The binder, a 119-residue nanobody, covers a patch of the HPr family phosphocarrier protein from Entomospira where a short, largely hydrophobic helix lies beside a strand bearing charged side chains. The structures are predictions, and every change in binding described here is a computational model's assessment of a predicted interface, not a measurement.

Target sequence: MVHEKVTIIDPIGLHARPTSILVNEAKKYESKMTIRYGEKEASLVAMLKVLALAVAEGAEVEISAEGSDEEDALKGVIAVMKSNNLI

Starting nanobody sequence: QVKLQESGGGLVQPGGSLRLSCASSVPISSFDVMGWYRQAPGKQRELVAGILRSGIIHYADSVKGRFTISRDDAKNTVFLQMNSLTTEDTAVYYCNAFLRTGGYDEDYWGQGTQVTVSS

Here is the predicted structure of the unmutated complex.
Amino acid sequence: MVHEKVTIIDPIGLHARPTSILVNEAKKYESKMTIRYGEKEASLVAMLKVLALAVAEGAEVEISAEGSDEEDALKGVIAVMKSNNLI
Amino acid sequence: QVKLQESGGGLVQPGGSLRLSCASSVPISSFDVMGWYRQAPGKQRELVAGILRSGIIHYADSVKGRFTISRDDAKNTVFLQMNSLTTEDTAVYYCNAFLRTGGYDEDYWGQGTQVTVSS
């Protein structure tokens, strides 16, 4: 399992558009991917559950990947977060 | 315990409309998320629409602009208005409710209601 902590800089947080970007990227990989916010956790392929985390601007979250392509999965998701100014 | 019952499915012509209902045995304000999923033969179940406790709504791209999710807390019911239906919308439609309590995630599913779009 690999993981990375990131801070959300999107002014509205992980609203529908950035969440959709994350979910679509996570679906490309075989690895199980999760996002953790405080004590709450959601699969990165479960759009509604990620939205229900209510991640705000300035929030620290942990992205995790576990599986055969876990390093590529984590790098891929982090890259799309950076390229879309979410972190 | 929690029971969800869908209704309103049926046979409709392309271009037609249907309204699905999901009645809950408990107050729907109890759930963090309620939503509609669908499964066509030989395909995986897919998200159609969801509504969060906060009132935030999300639609799948394939139904955006044609479908409208809504809820009536007084009736403990969530609705899906489906307009401009096509044969691609043919599926069993499932109601789902999600609740996180004390670190436990709970999903409740209805039995499903068949929607068939055919000329």

Residues are numbered sequentially along each chain, not by an antibody scheme. In the starting complex, the binder's V33 (CDR1), L47 (framework), L52 and H58 (both CDR2) lie against a helical surface formed by target M47, L48 and L51. From CDR3, F98 and D107 meet target K49, while R100 reaches target K40 and E41. Each round makes a substitution in the parent sequence, the best design up to that point, and is judged against it.

In round 1, D107Q is predicted to be very harmful. The binder's aspartate forms a salt bridge with target K49, whereas the glutamine variant yields no reliable bound structure. Loss of the negative charge is a plausible cause, although the new contacts cannot be examined. D107 is retained.

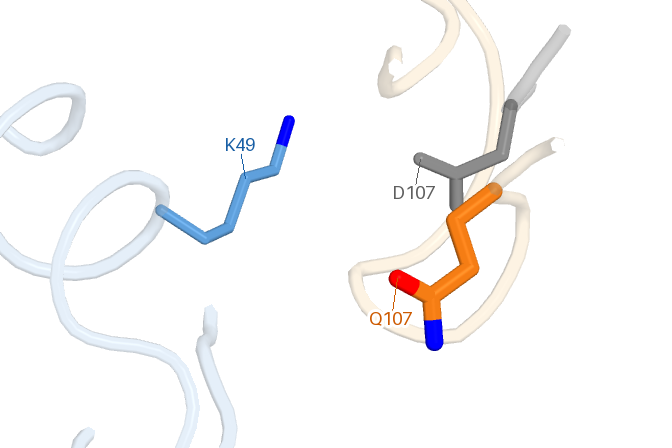
The D107Q substitution is shown beside target K49, with the old side chain in gray, the new one in orange and target residues in blue. The close-ups each come from a single predicted structure, whose polar contacts are dashed; some don't hold up in repeat predictions, and the text doesn't count them.

Round 2 tests E106A, which is predicted to be harmless but brings no gain. Neither glutamate nor alanine at this CDR3 position touches the target consistently, so this charge appears dispensable, unlike that of its neighbor D107. The parent sequence is unchanged.

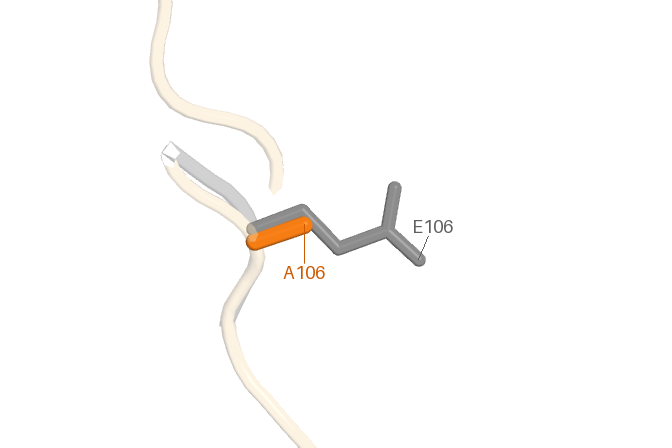
The E106A substitution is shown with no target residue close enough to be drawn.

V33I, in round 3, gives a predicted gain. Valine in CDR1 contacts only target L48; isoleucine keeps that contact and also reaches K49 and A52. The additional methylene group probably fills space against the helix while preserving a β-branched, hydrophobic side chain. I33 enters the parent sequence.

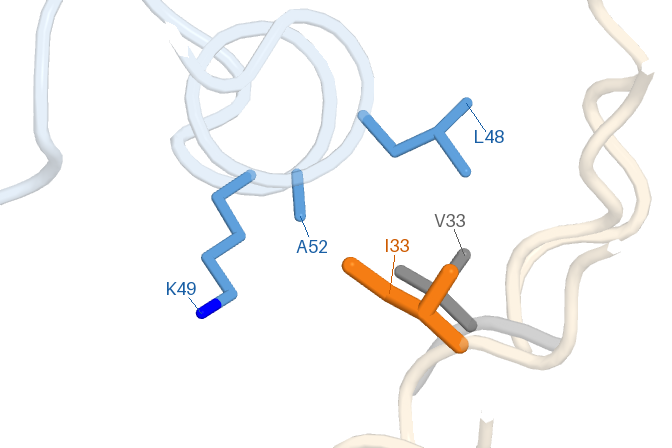
The V33I substitution is shown with target L48, K49 and A52.

With R100W in round 4, the nanobody is expected to be a stronger binder. Arginine donates a hydrogen bond to the backbone of target E41, while tryptophan instead rests against target K40 and L53. A broad indole ring can cover both a leucine and the aliphatic stem of a lysine, and replacing arginine also removes a positive charge near the target's lysines. Either effect could outweigh the lost hydrogen bond. W100 is carried forward.

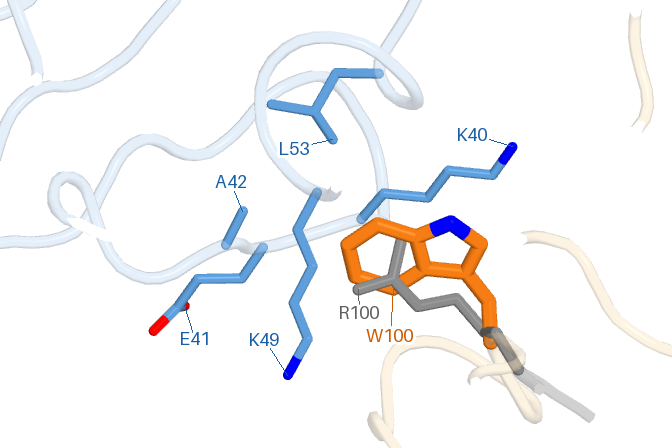
The R100W substitution is shown with target K40, E41, A42, K49 and L53.

Round 5 introduces D107N, a predicted loss. The salt bridge to target K49 gives way to a marginal contact, and a new contact between binder W100 and that lysine does not compensate. Asparagine is nearly the same shape as aspartate, so this result and that of D107Q together suggest that the charge itself matters. The aspartate stays.

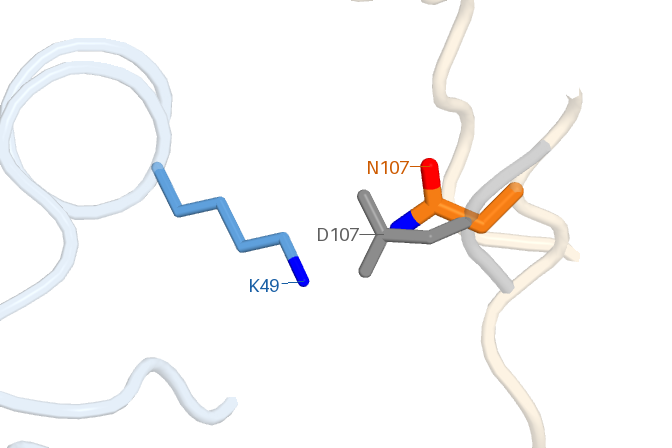
The D107N substitution is shown with target K49.

In round 6, L52V leaves predicted binding about the same. Valine in CDR2 meets target L51 and A52 just as leucine does, although binder H58 loses touch with target L48. A smaller aliphatic residue seems sufficient here but offers no advantage, and the parent sequence keeps leucine.

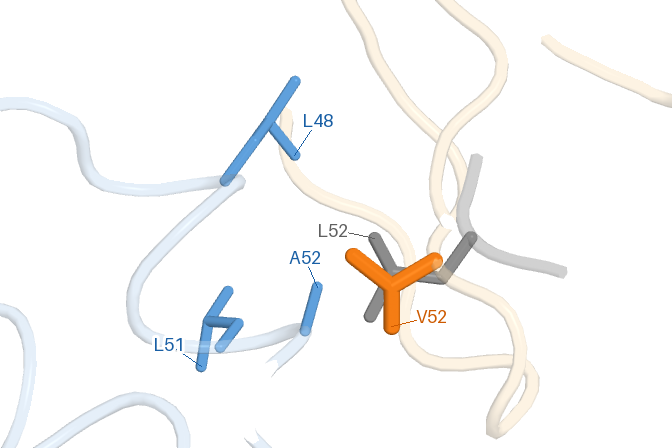
The L52V substitution is shown with target L48, L51 and A52.

Y104G, in round 7, is predicted to be neutral. In this parent sequence the CDR3 tyrosine has no stable contact with the target, and glycine makes none either, so removing the ring costs the interface nothing evident. The substitution is not adopted.

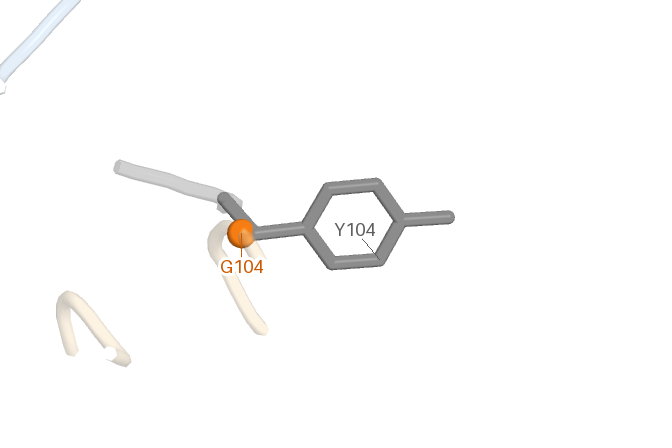
The Y104G substitution is shown with no target residue near enough to appear.

Round 8 makes F98Q, which is expected to be a much weaker binder. Phenylalanine packs against target K49, whereas glutamine only grazes it, and binder W100 picks up a contact with the lysine without rescuing the design. The ring probably provides a flat, nonpolar surface for the lysine's hydrocarbon chain that a flexible amide cannot supply. F98 is retained.

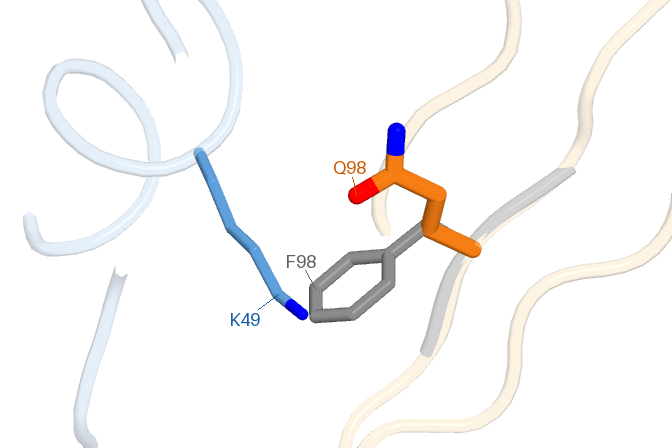
The F98Q substitution is shown with target K49.

A large predicted loss follows L52F in round 9. Phenylalanine keeps the leucine's contacts with target L51 and A52 and adds L48, but binder I33 no longer reaches target K49. The bulkier ring may crowd the helix and disturb neighboring packing, so touching more of the target need not mean fitting it better. Leucine remains.

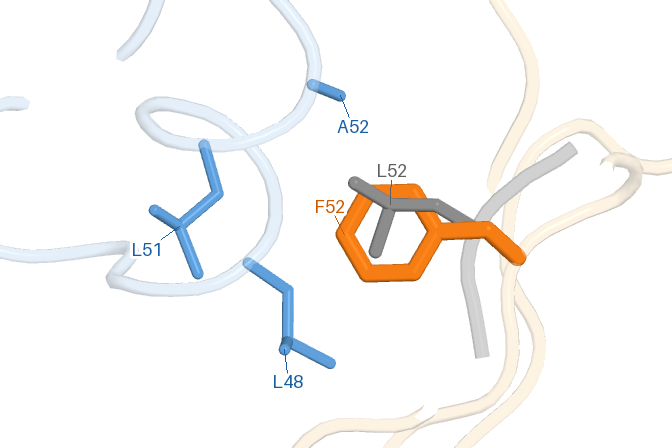
The L52F substitution is shown with target L48, L51 and A52.

In round 10, D105G is predicted to be helpful. Neither residue makes a steady contact with the target, and the new interactions arise nearby in CDR3. Binder G103 forms backbone-to-backbone hydrogen bonds with target E39 and E41, and binder Y104 settles against target T34. Glycine may permit a loop conformation that lies along the target's strand, and removing an aspartate may also ease the approach to those glutamates. G105 joins the parent sequence.

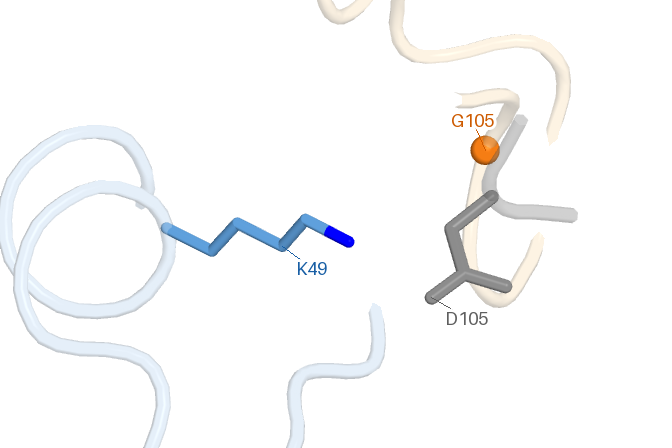
The D105G substitution is shown with target K49.

Round 11 tests I33Y, with no clear predicted gain or loss. Tyrosine touches the same target residues as isoleucine, L48, K49 and A52. Around it, binder W100 gains packing and a hydrogen bond to the backbone at target A52, while binder L52 loses target A52 and binder H58 loses target L48 and L51. These shifts may roughly cancel, and I33 is kept.

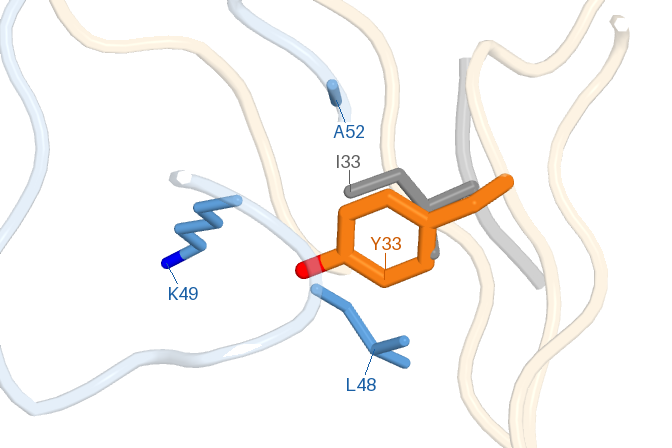
The I33Y substitution is shown with target L48, K49 and A52.

F98I, in round 12, is predicted to be strongly harmful. Isoleucine still lies against target K49. Binder W100 trades its packing on target E41 for K49 and A52, and the backbone of binder Y104 gains a hydrogen bond to K49. These contacts do not explain the size of the loss, but the outcome suggests that hydrophobicity alone cannot replace the flat ring. The parent sequence keeps F98.

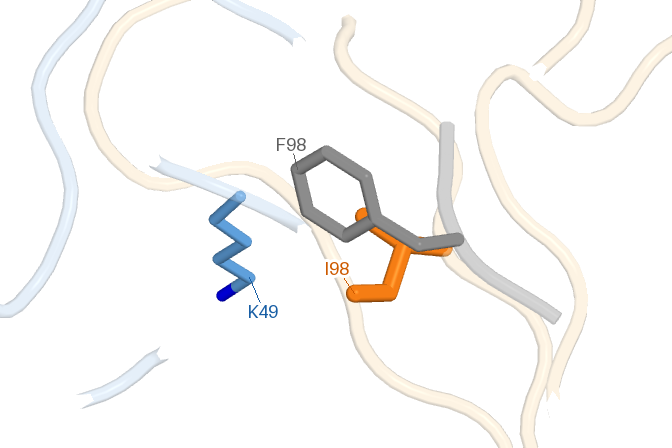
The F98I substitution is shown with target K49.

Round 13 introduces F98Y, a predicted loss, though a smaller one than with glutamine or isoleucine. Tyrosine preserves the packing on target K49. Binder W100 gains contacts with target K49 and A52 and exchanges packing on E41 for a hydrogen bond to its backbone. Meanwhile, binder G103 loses its hydrogen bond with target E39, and binder Y104 leaves target T34. The ring seems to preserve part of the fit, while the added hydroxyl may displace CDR3. The substitution is discarded.

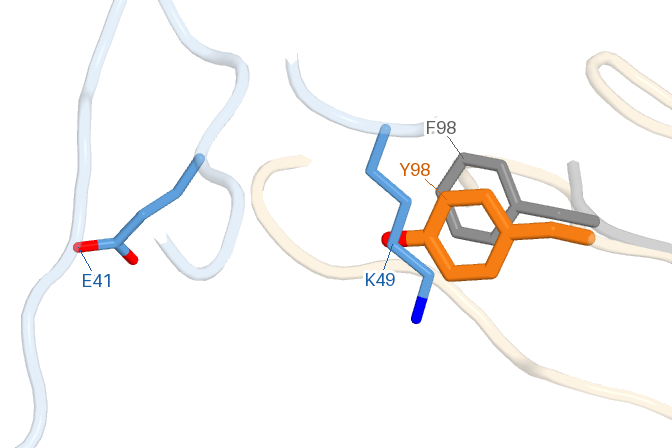
The F98Y substitution is shown with target E41 and K49.

With L52Y in round 14, the nanobody is expected to be a far weaker binder. Tyrosine packs against target L48 and A52 and hydrogen-bonds to the L48 backbone, but gives up the leucine's contact with L51. Binder H58 also loses target L51, and binder I33 loses target A52. Together with L52F, this suggests that an aromatic ring is too large for the site, even when it adds a hydrogen bond. L52 stays.

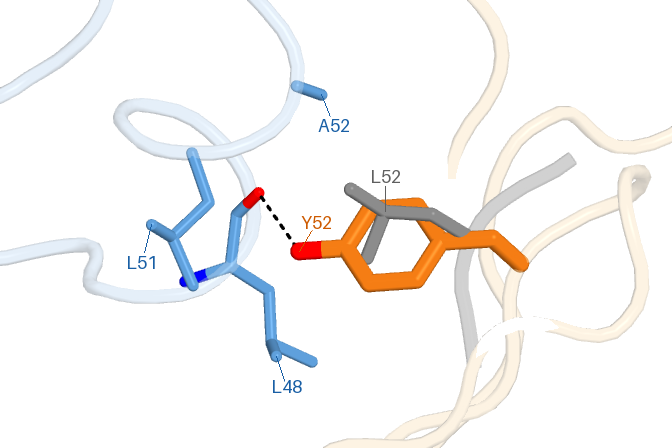
The L52Y substitution is shown with target L48, L51 and A52.

In round 15, G103Q is predicted to be harmless, without being helpful. Glycine pairs with the backbone of target E39 and E41; glutamine keeps only the E41 pairing and adds a further hydrogen bond to that residue. Binder Y104 also loses contact with target T34 and A42. The loop appears to accept this exchange, and the parent sequence keeps glycine.

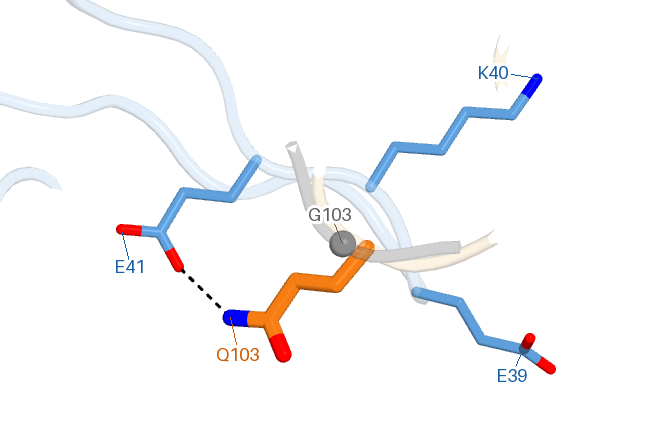
The G103Q substitution is shown with target E39, K40 and E41.

Y104R, in round 16, makes little difference to predicted binding. Tyrosine, which now lies against target T34, E41 and A42, is replaced by an arginine that packs on E41 and forms a salt bridge with it. The charge pair may offset the lost ring contacts, but it brings no net gain, and Y104 is retained.

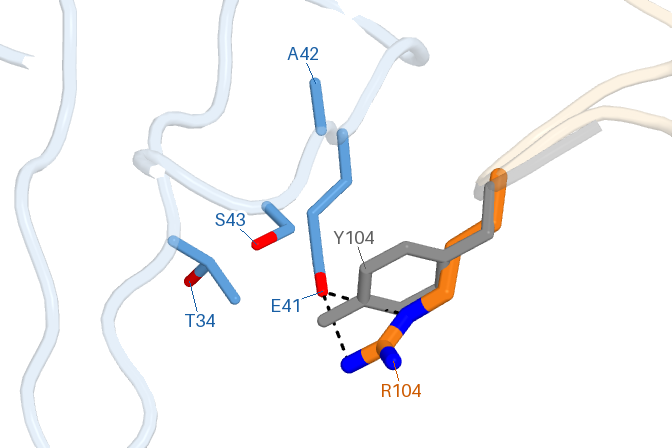
The Y104R substitution is shown with target T34, E41, A42 and S43.

The best design overall is V33I+R100W+D105G. It is expected to be a much stronger binder than the starting nanobody, and its interface is predicted with confidence.

Final nanobody sequence: QVKLQESGGGLVQPGGSLRLSCASSVPISSFDIMGWYRQAPGKQRELVAGILRSGIIHYADSVKGRFTISRDDAKNTVFLQMNSLTTEDTAVYYCNAFLWTGGYGEDYWGQGTQVTVSS

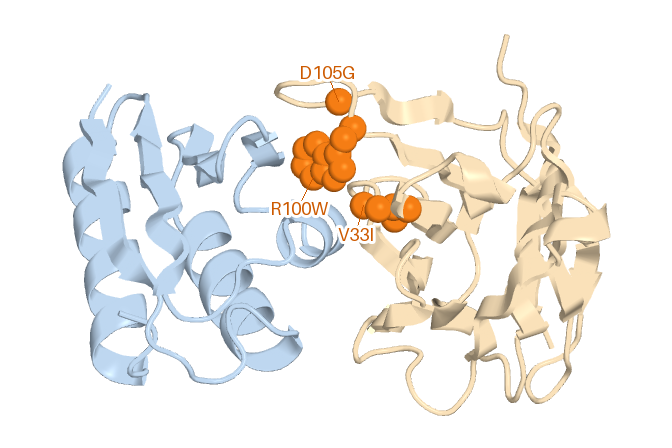
The whole final complex is shown with the target in pale blue, the binder in pale orange and the side chains that differ from the start as orange spheres.

The predictions favor a binder that meets target K49 with both a negative charge, from D107, and an unsubstituted aromatic ring, from F98. On the helical surface of target M47, L48, L51 and A52, they favor close nonpolar packing: a side chain larger than valine at binder position 33, where isoleucine and tyrosine fare alike, and a compact aliphatic one, leucine or valine, at position 52. Binder L47 and H58 also cover this surface but are not varied. Toward the strand, tryptophan is favored over arginine at position 100, where it spans target K40, E41 and L53. Glycine is favored over aspartate at 105, apparently because it lets the CDR3 backbone pair with target E39 and E41, while positions 103, 104 and 106 tolerate the substitutions tried. The changes to avoid, according to the predictions, are neutral amides at 107, aromatic rings at 52, and glutamine, isoleucine or even tyrosine at 98.